Antibody Fv mutants against an ArnR1-like winged helix-turn-helix protein

The target is an ArnR1-like winged helix-turn-helix domain-containing protein from Sulfolobaceae.

Target sequence: MMSNMGIRRERIEIIYIILNGCKEGSKKTKLMYSSGLNYQVFMRYISELENLGLIKFENGSYFLTEKGEKTLELITEYMKTRNRLMEMRRYLSELLKS

Starting Fv, numbered sequentially along each chain: VH: EVKLVESGEGLVKPGGSLKLSCAASGFTFSVYPMSWVRQTPEKRLDWVAYITGLGSNTYYADTVKGRFTISRDNARNTLYLQMSSLKSEDTAMYYCTRIDNRIFYYYMDVWGTGTTVTVSS VL: DIVMTQSQKFMSTSVGDRVSVTCKASQNVFSYLAWYQQKSGQSPKVVIYSVSSRHSGVPDRFTGSGSGTDFTLTISNVQSEDLAEYFCHQDYNFPETFGGGTKLEIK

Structure prediction before any mutation:
């Protein structure tokens, strides 16, 4: 029996979505909607990201800090690379089926 | 009000140099990767160079590698393309582009109006 | 380099028709395929990204399809404002590359 990774998103993917959503500043409700998370889970991530110094709340919106911008740059490249590898792996799996 | 405006157009001789600038406004410049794309007189689109939001990584088309340098000044919201050893095949309209993503896929969601480089003997 | 080929340089159609612009990649580009529209005197604009996703504000008469190496941009119920050149683009591997373009003429 194999767990389907598409059922549950990895923590780093969720962090990426939230940080990416803060690029121009984002109100809480818009950011939560884009994350696809329920309120309780979303607020845990927000608290974690604030505690890590990656986002800040200012004038009713969440923005990236300088550390947040650096983290977003790296995680964006990581996520693109990971997605390319995942698509390649799916393709290889289809080719190797009997 | 997202806006990209290129400048630095010129007519130069082969072997010459030129520096293009792209002024960005209406968005948080430092969080977007940027590219230069050129359109030849034959209307072919050629990707030229790419730079990450903070400038940590750059990539170049083989035809310009070693001759062109992409850079950015995030404090001034400006992207640059330093061109040297120019050849006639570098004649084109040069576009500055902003790169955004939906989930994991990049695309050039904002293009400038372009600036012309003509290399002629 | 991944070569993107648009075999038809020109296509002629009429308002209300259905037209398909094709693009073939020299190797698998997976989902890293986009379509750009350029009207005369204007900069290109993204229409479709990730093979089939419409960019914001693009009419649903524009659809993208295909996989692997063979891709199609289909315009249903063609309108006069769809007169433009259409380019496919891959960013699976550097260097990023564009197709040669297909100019759509109305009438």
């Amino acid at each position: 029996m194999m767990s389907n990774m598409g059922i549950r998103r990895e923590r780093i993917e969720i962090i990426y979505i939230i940080l990416n959503g803060c690029k121009e500043g984002s109100k809480k409700t818009k950011l939560m909607y884009s994350s696809g998370l329920n309120y309780q889970v979303f607020m845990r991530y927000i608290s974690e990201l604030e505690n890590l110094g990656l986002i800040k709340f200012e004038n009713g919106s969440y923005f990236l800090t300088e550390k947040g911008e650096k983290t977003l740059e790296l995680i964006t490249e990581y996520m693109k690379t990971r997605n390319r590898l995942m698509e390649m792996r799916r393709y290889l799996s289809e080719l190797l089926k009997s | 009000e997202v806006k990209l405006v290129e400048s630095g157009e010129g007519l130069v001789k082969p072997g010459g140099s030129l520096k293009l600038s792209c002024a960005a406004s209406g968005f948080t410049f430092s969080v977007y990767p940027m590219s230069w794309v050129r359109q030849t007189p034959e209307k072919r689109l050629d990707w030229v160079a790419y730079i990450t939001g903070l400038g940590s990584n750059t990539y170049y088309a083989d035809t310009v590698k070693g001759r062109f340098t992409i850079s950015r000044d995030n404090a001034r919201n400006t992207l640059y393309l330093q061109m040297s050893s120019l050849k006639s095949e570098d004649t084109a309209m040069y576009y500055c582009t902003r790169i955004d993503n939906r989930i994991f896929y990049y695309y050039m969601d904002v293009w400038g109006t372009g600036t012309t480089v003509t290399v002629s003997s | 380099d991944i070569v993107m080929t648009q075999s038809q340089k020109f296509m002629s159609t009429s308002v209300g028709d259905r037209v398909s612009v094709t693009c073939k990649a020299s190797q698998n580009v997976f989902s890293y395929l986009a379509w750009y529209q350029q009207k005369s005197g204007q900069s290109p604009k993204v229409v479709i990204y990730s093979v089939s996703s419409r960019h914001s504000g693009v009419p649903d008469r524009f659809t993208g399809s295909g996989s692997g190496t063979d891709f199609t941009l289909t315009i249903s119920n063609v309108q006069s404002e769809d007169l433009a050149e259409y380019f496919c683009h891959q960013d699976y591997n550097f260097p990023e590359t564009f197709g040669g373009g297909t100019k759509l003429e109305i009438k």

All structures and binding effects here are computed predictions rather than laboratory measurements.

The first mutant is heavy-chain T28E/T52S/L54P. In CDR-H1, T28 hydrogen-bonds to target K23 and E24; in CDR-H2, T52 and L54 hold target E73, with L54 also against K70. Predicted affinity drops sharply, and no reliable pose emerges. Proline cannot donate a backbone hydrogen bond and glutamate may repel target E24, but the effects cannot be separated.

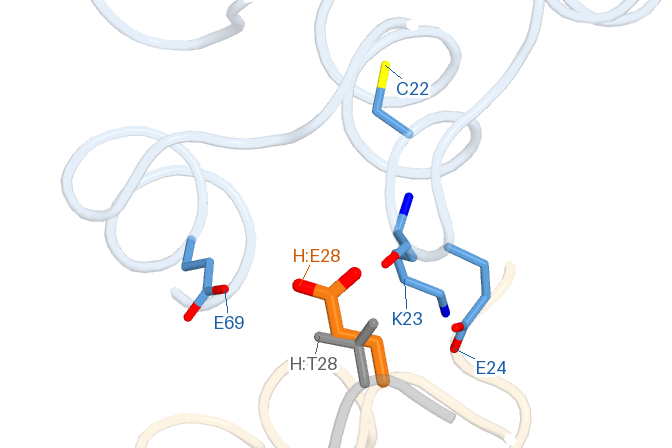
Heavy-chain T28E overlaid on the parent pose near target K23, E24 and E69, with old side chains gray, new ones orange and target residues blue. Only one of the repeated predictions is pictured each time, with dashes for its possible hydrogen bonds; the discussion ignores those that don't recur across predictions.

Heavy-chain L54I/G55L changes that leucine and the neighboring glycine, which only grazes target E73. Calculations indicate that the pair strongly favors complex formation, and it becomes the parent sequence. I54 rests on target E66, E69 and K70, while L55 covers K70, E73 and L74, and both backbones hydrogen-bond to E73. Leucine probably buries helix surface that glycine left open.

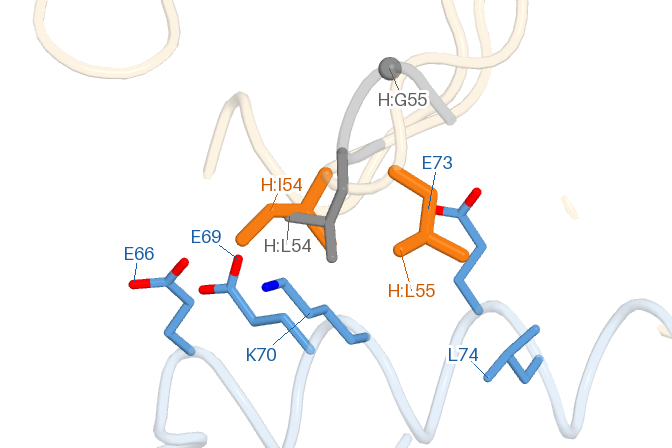
Heavy-chain L54I/G55L with target E66, E69, K70, E73 and L74.

Heavy-chain T28Y/I54K with light-chain S31R alters T28, the new isoleucine and a CDR-L1 serine hydrogen-bonded to target E87. The predicted effect is weaker binding. K54 gains a salt bridge to target E69, but Y28 and R31 trade hydrogen bonds for packing, which may cost more.

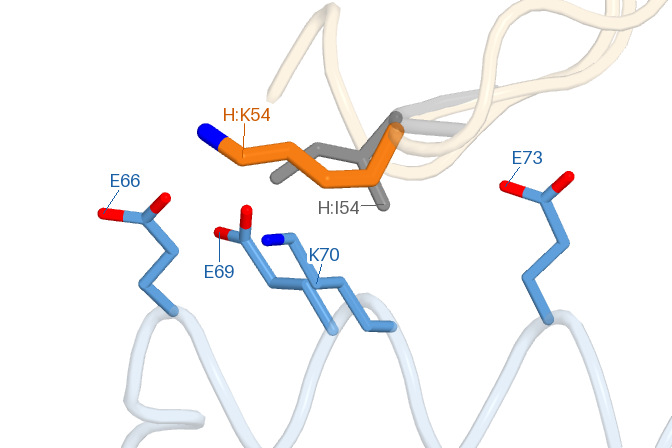
Heavy-chain I54K with target E66, E69, K70 and E73.

Heavy-chain S30H/T52M with light-chain D91P replaces hydrogen-bond partners of target E69 and E73 and a CDR-L3 salt bridge to target K80, respectively. This mutant is expected to attach far less firmly, and its pose is uncertain. Removing three short polar side chains may be too disruptive.

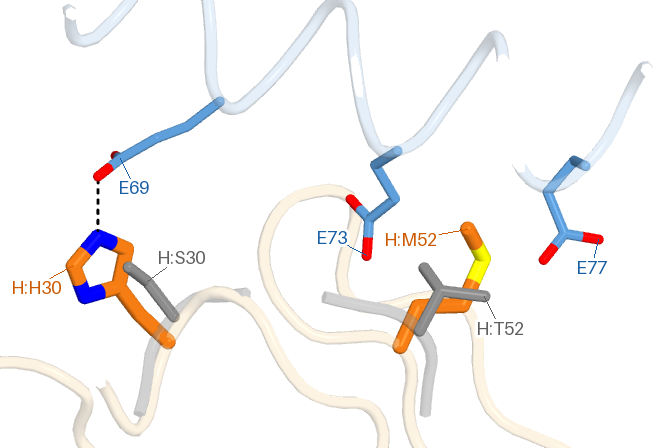
Heavy-chain S30H/T52M with target E69, E73 and E77.

In heavy-chain I54N/F104H with light-chain F30H, I54 lies on the target helix around K70, CDR-H3 F104 on target N83, and F30 on target E87, M88 and Y91. Introducing these mutations is predicted to lower binding greatly. The model settles on no dependable pose, possibly because three hydrophobic contacts turn polar together.

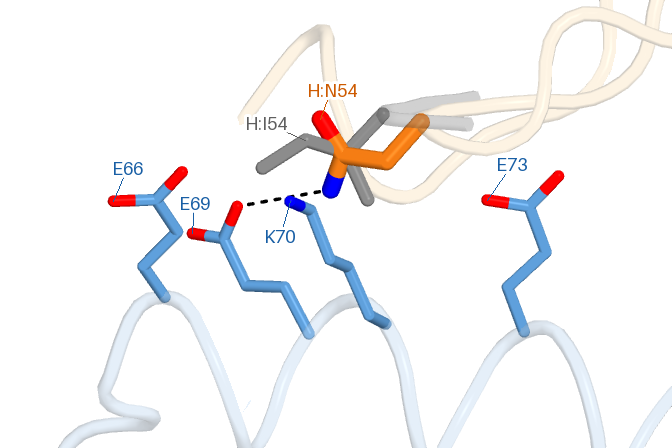
Heavy-chain I54N with target E66, E69, K70 and E73.

Heavy-chain T28K/S56Y/F104Y revisits T28 and F104 and changes a serine at the fringe of target E73. The mutant is modelled to bind more strongly and becomes the parent sequence. K28 keeps a backbone hydrogen bond to target E24 and adds a salt bridge to E69, Y104 covers target M79 as well as N83, and Y56 remains peripheral. Charge pairing and broader packing plausibly both help.

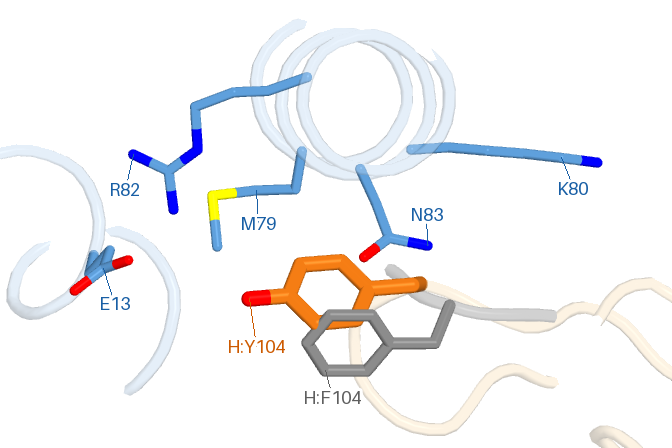
Heavy-chain F104Y with target E13, M79, K80, R82 and N83.

Heavy-chain Y32H/D100N with light-chain Y32D affects both ends of the interface. Heavy-chain Y32 contacts target K23 and E24, D100 pairs with K23, and light-chain Y32 engages target K80, N83 and R84. Computed affinity falls steeply. H32 and N100 hold no stable contact, and a salt bridge from D32 to target R84 apparently cannot make up the losses.

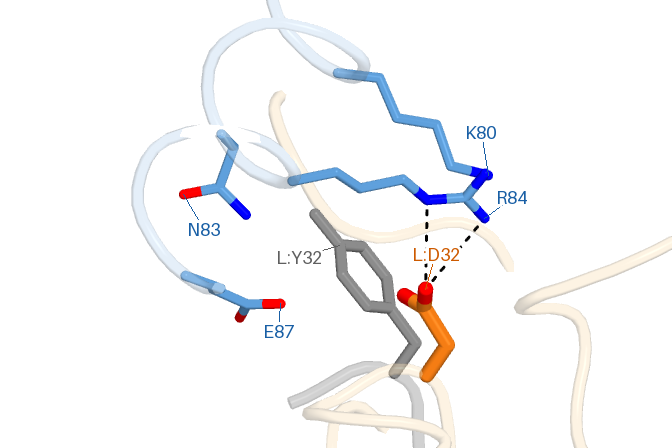
Light-chain Y32D with target K80, N83, R84 and E87.

Heavy-chain K28T/L55G/D100E reverts the lysine at target E69 and the leucine over target L74, and lengthens the acid facing target K23. Calculations indicate that this strongly disfavors the complex. E100 keeps its salt bridge and T28 recovers its hydrogen bonds, so the lost leucine packing and lysine salt bridge are the likelier causes.

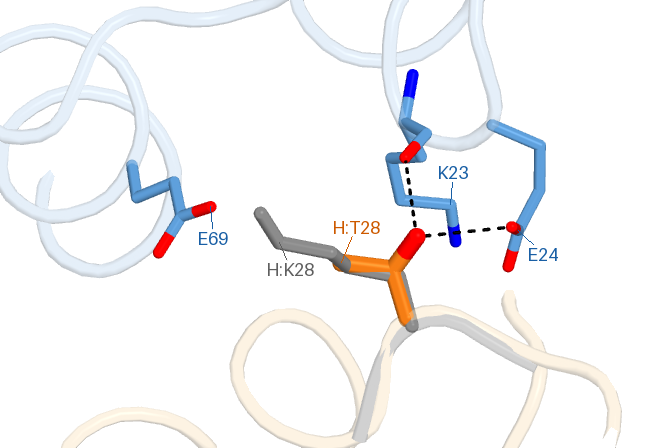
Heavy-chain K28T with target K23, E24 and E69.

Heavy-chain F27R with light-chain Y32W changes a phenylalanine that brushes target E24 and the tyrosine hydrogen-bonded to target N83 and the R84 backbone. Binding is predicted to weaken. W32 still packs but swaps those bonds for one to target E87, and R27 finds no lasting partner. Heavy-chain K28 and D100 also lose their salt bridges, suggesting that the effects spread.

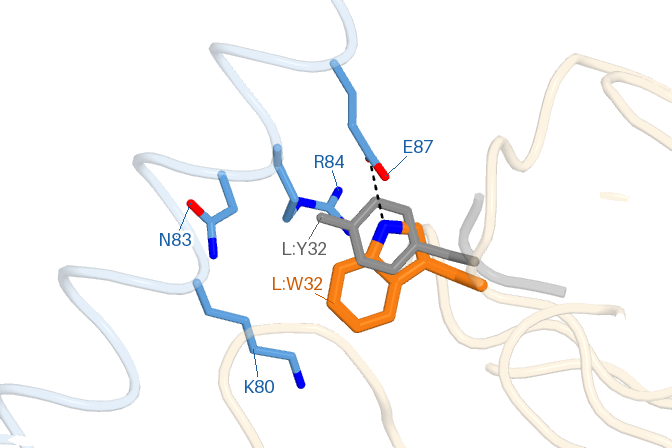
Light-chain Y32W with target K80, N83, R84 and E87.

Heavy-chain V31S/Y104S/Y105Q replaces a valine against target K23 and E69, the ring on target M79 and N83, and a tyrosine hydrogen-bonded to target E87. The binder is predicted to hold much less firmly. S31 retains only target K23, S104 hardly reaches N83 and Q105 loses steady contact, so these smaller residues probably cover too little surface.

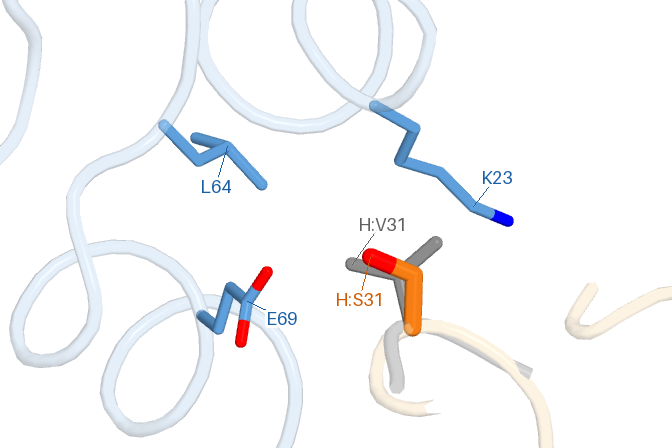
Heavy-chain V31S with target K23, L64 and E69.

Heavy-chain S30G with light-chain D91Q/N93D changes the polar partners of target E69, K80 and R84, respectively. These mutations are expected to lower binding substantially. All three contacts fade or vanish, the probable cause. Even D93 forms no salt bridge with target R84, so opposite charge alone does not ensure pairing.

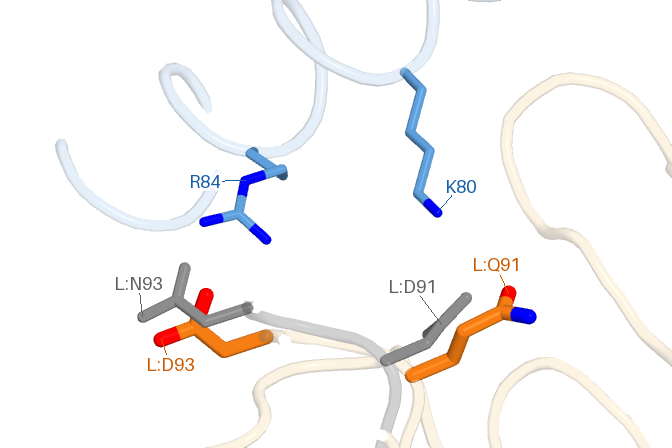
Light-chain D91Q/N93D with target K80 and R84.

In heavy-chain I103D/Y106F with light-chain N28L, I103 skims target Y16 and M79, Y106 rests on target T76 and K80, and N28 just reaches target Y91. This mutant is computed to bind more strongly and becomes the parent sequence. L28 packs against target Y91, F106 keeps the tyrosine's contacts and D103 makes little contact. Heavy-chain Y104 gains a hydrogen bond to target E13 and packing on Y16, and Y105 bonds to target N83. These gains seem to outweigh losing the salt bridge from light-chain D91 to target K80.

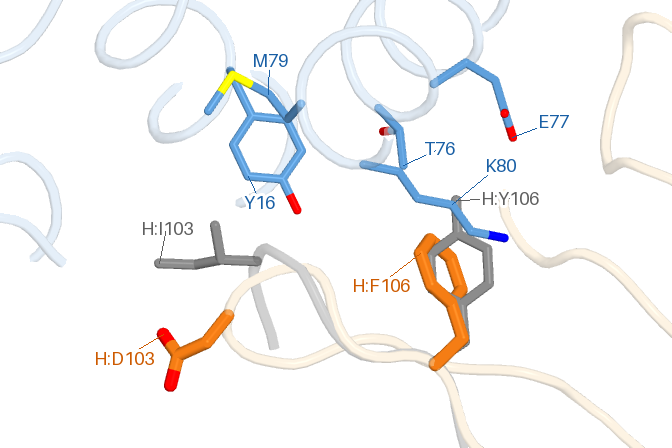
Heavy-chain I103D/Y106F with target Y16, T76, E77, M79 and K80.

Light-chain L28F/Y32W/N93G alters the leucine on target Y91, the tyrosine at target N83, R84 and E87, and the asparagine bonded to R84. Predicted affinity goes down. F28 preserves the packing, but W32 again lacks the tyrosine's hydrogen bonds and G93 loses its own, which may explain the decline.

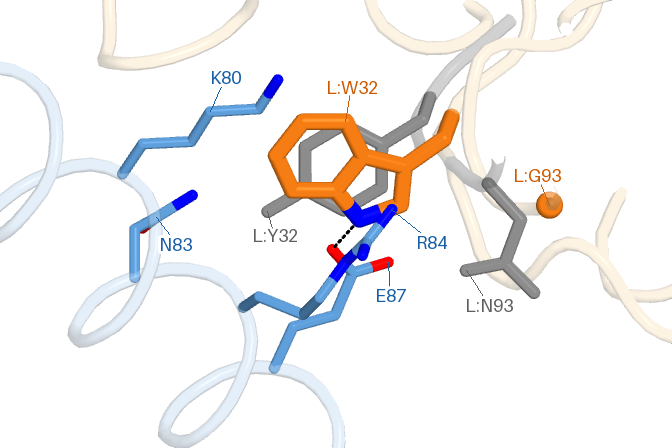
Light-chain Y32W/N93G with target K80, N83, R84 and E87.

Heavy-chain I54A/D100V/N101Y changes the packing on target E69 and K70, the salt bridge to K23 and a hydrogen bond to Y16. Calculations indicate a roughly neutral effect, and the parent sequence stays. A54 keeps the isoleucine's contacts, V100 has no steady partner, and Y101 lies against target Y16 and T76. The new ring may offset the missing salt bridge.

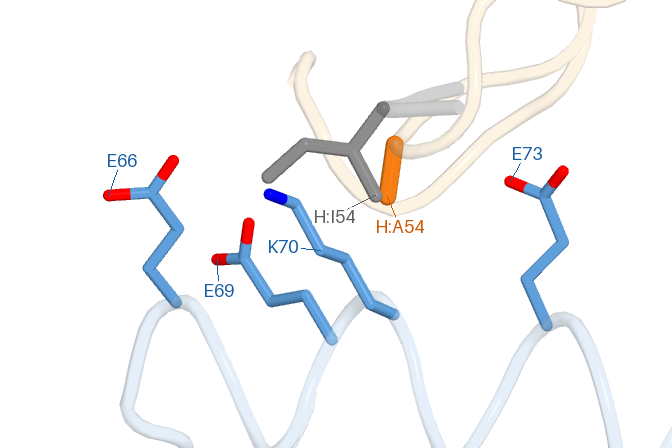
Heavy-chain I54A with target E66, E69, K70 and E73.

Heavy-chain I54L/D100I with light-chain Y32R again changes the residues on target K70 and K23, along with the tyrosine at target N83 and R84. The expected result is much weaker binding. L54 keeps the same contacts, I100 loses the salt bridge, and R32 puts positive charge beside target K80. That repulsion and the missing ring plausibly add to the loss.

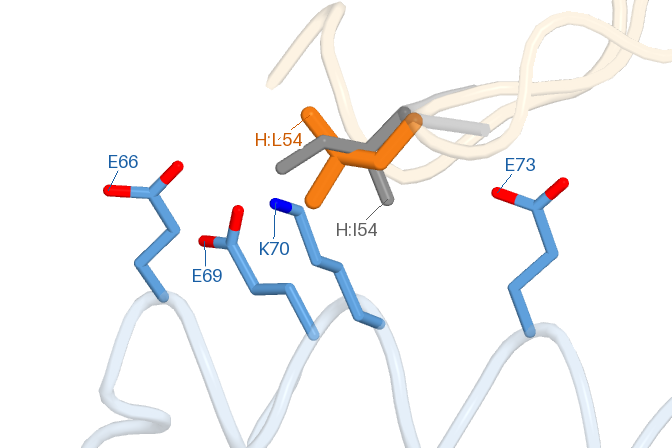
Heavy-chain I54L with target E66, E69, K70 and E73.

Heavy-chain S30R/I54S with light-chain L28N replaces the serine bonded to target E69, the isoleucine on E69 and K70, and the leucine on target Y91. The binder is expected to attach less firmly. R30 forms a salt bridge with target E69, but S54 no longer packs there and N28 scarcely meets Y91. Lost packing seems to dominate.

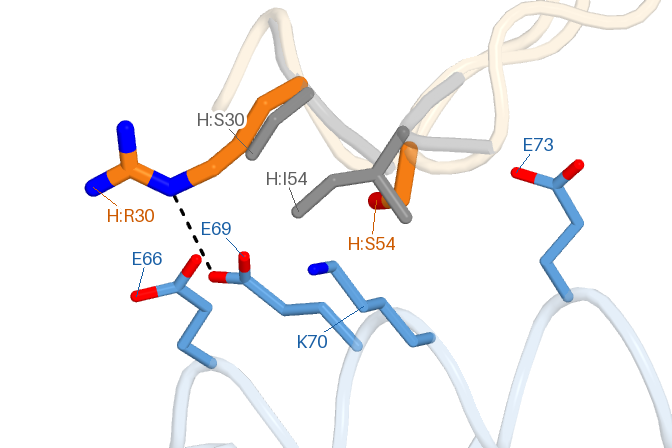
Heavy-chain S30R/I54S with target E66, E69, K70 and E73.

Heavy-chain Y104N with light-chain Y32L removes two tyrosines, one spanning target E13, Y16, M79 and N83, the other target N83, R84 and E87. Introducing the pair is predicted to lower binding. N104 keeps only target M79 and N83, and L32 only grazes N83, suggesting that neither has enough reach.

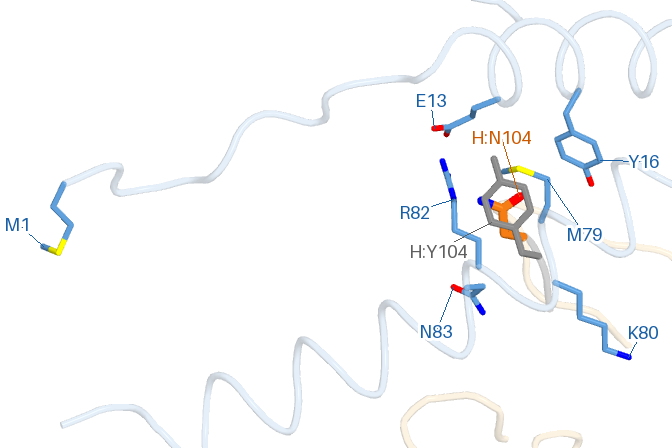
Heavy-chain Y104N with target E13, Y16, M79 and N83.

Heavy-chain K28T/I54L/Y104F restores three starting residues where the parent sequence pairs with target E69, packs on K70 and hydrogen-bonds to E13. The mutant is modelled to bind more weakly. Packing largely survives, so the likely cost is polar: the salt bridge to target E69, the hydroxyl's bond to E13, and the bond from heavy-chain N101 to target Y16.

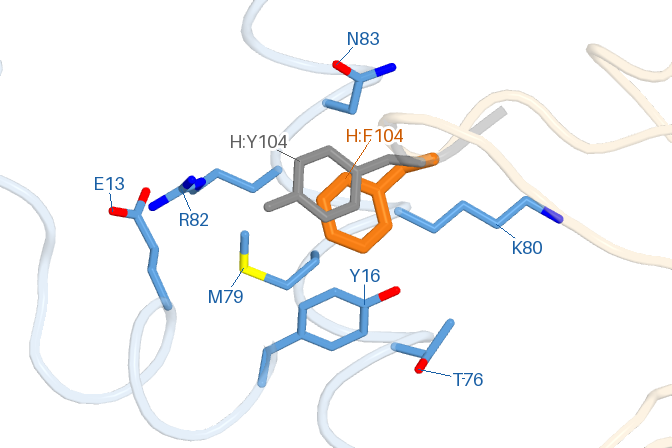
Heavy-chain Y104F with target E13, Y16, M79 and N83.

The best design carries heavy-chain T28K/L54I/G55L/S56Y/I103D/F104Y/Y106F and light-chain N28L. It has a confidently modelled interface and is predicted to bind far better than the starting Fv.

Final sequence: VH: EVKLVESGEGLVKPGGSLKLSCAASGFKFSVYPMSWVRQTPEKRLDWVAYITGILYNTYYADTVKGRFTISRDNARNTLYLQMSSLKSEDTAMYYCTRIDNRDYYFYMDVWGTGTTVTVSS VL: DIVMTQSQKFMSTSVGDRVSVTCKASQLVFSYLAWYQQKSGQSPKVVIYSVSSRHSGVPDRFTGSGSGTDFTLTISNVQSEDLAEYFCHQDYNFPETFGGGTKLEIK

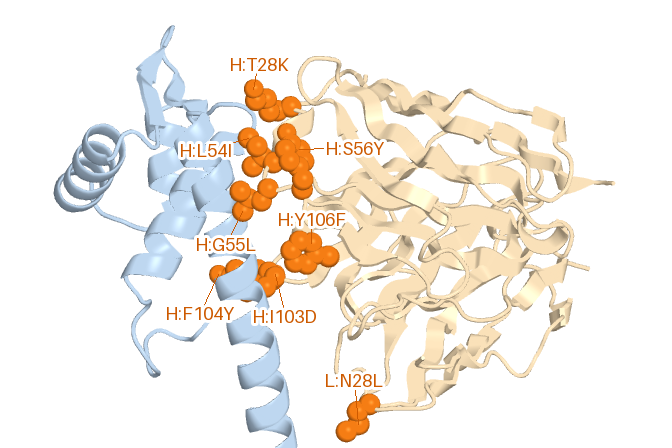
The final complex, with the target pale blue, the binder pale orange and side chains that differ from the start as orange spheres.

The predictions favor a binder that combines hydrophobic cover with well-placed polar bonds along the target's helices, although every mutation was tested alongside others. On the heavy chain, they favor lysine at 28 and serine at 30 for target E69, threonine at 52 and the CDR-H2 backbone for target E73, a nonpolar residue at 54, and leucine at 55 over target K70 and L74. In CDR-H3, they favor tyrosine at 104 for target E13, Y16 and M79, tyrosine at 105 for target N83 and E87, and an aromatic ring at 106 on target T76 and K80. The salt bridge from D100 to target K23 appears replaceable when other contacts compensate.

On the light chain, the predictions favor hydrophobic residues at 28 and 30 against target Y91, and hydrogen bonds from S31 to target E87 and from N93 to target R84. They also favor keeping Y32, since every mutant replacing it fares worse. They disfavor proline at these loop contacts, positive charge beside target K80, shrinking the interface rings, and giving up packing or hydrogen bonds for a lone salt bridge.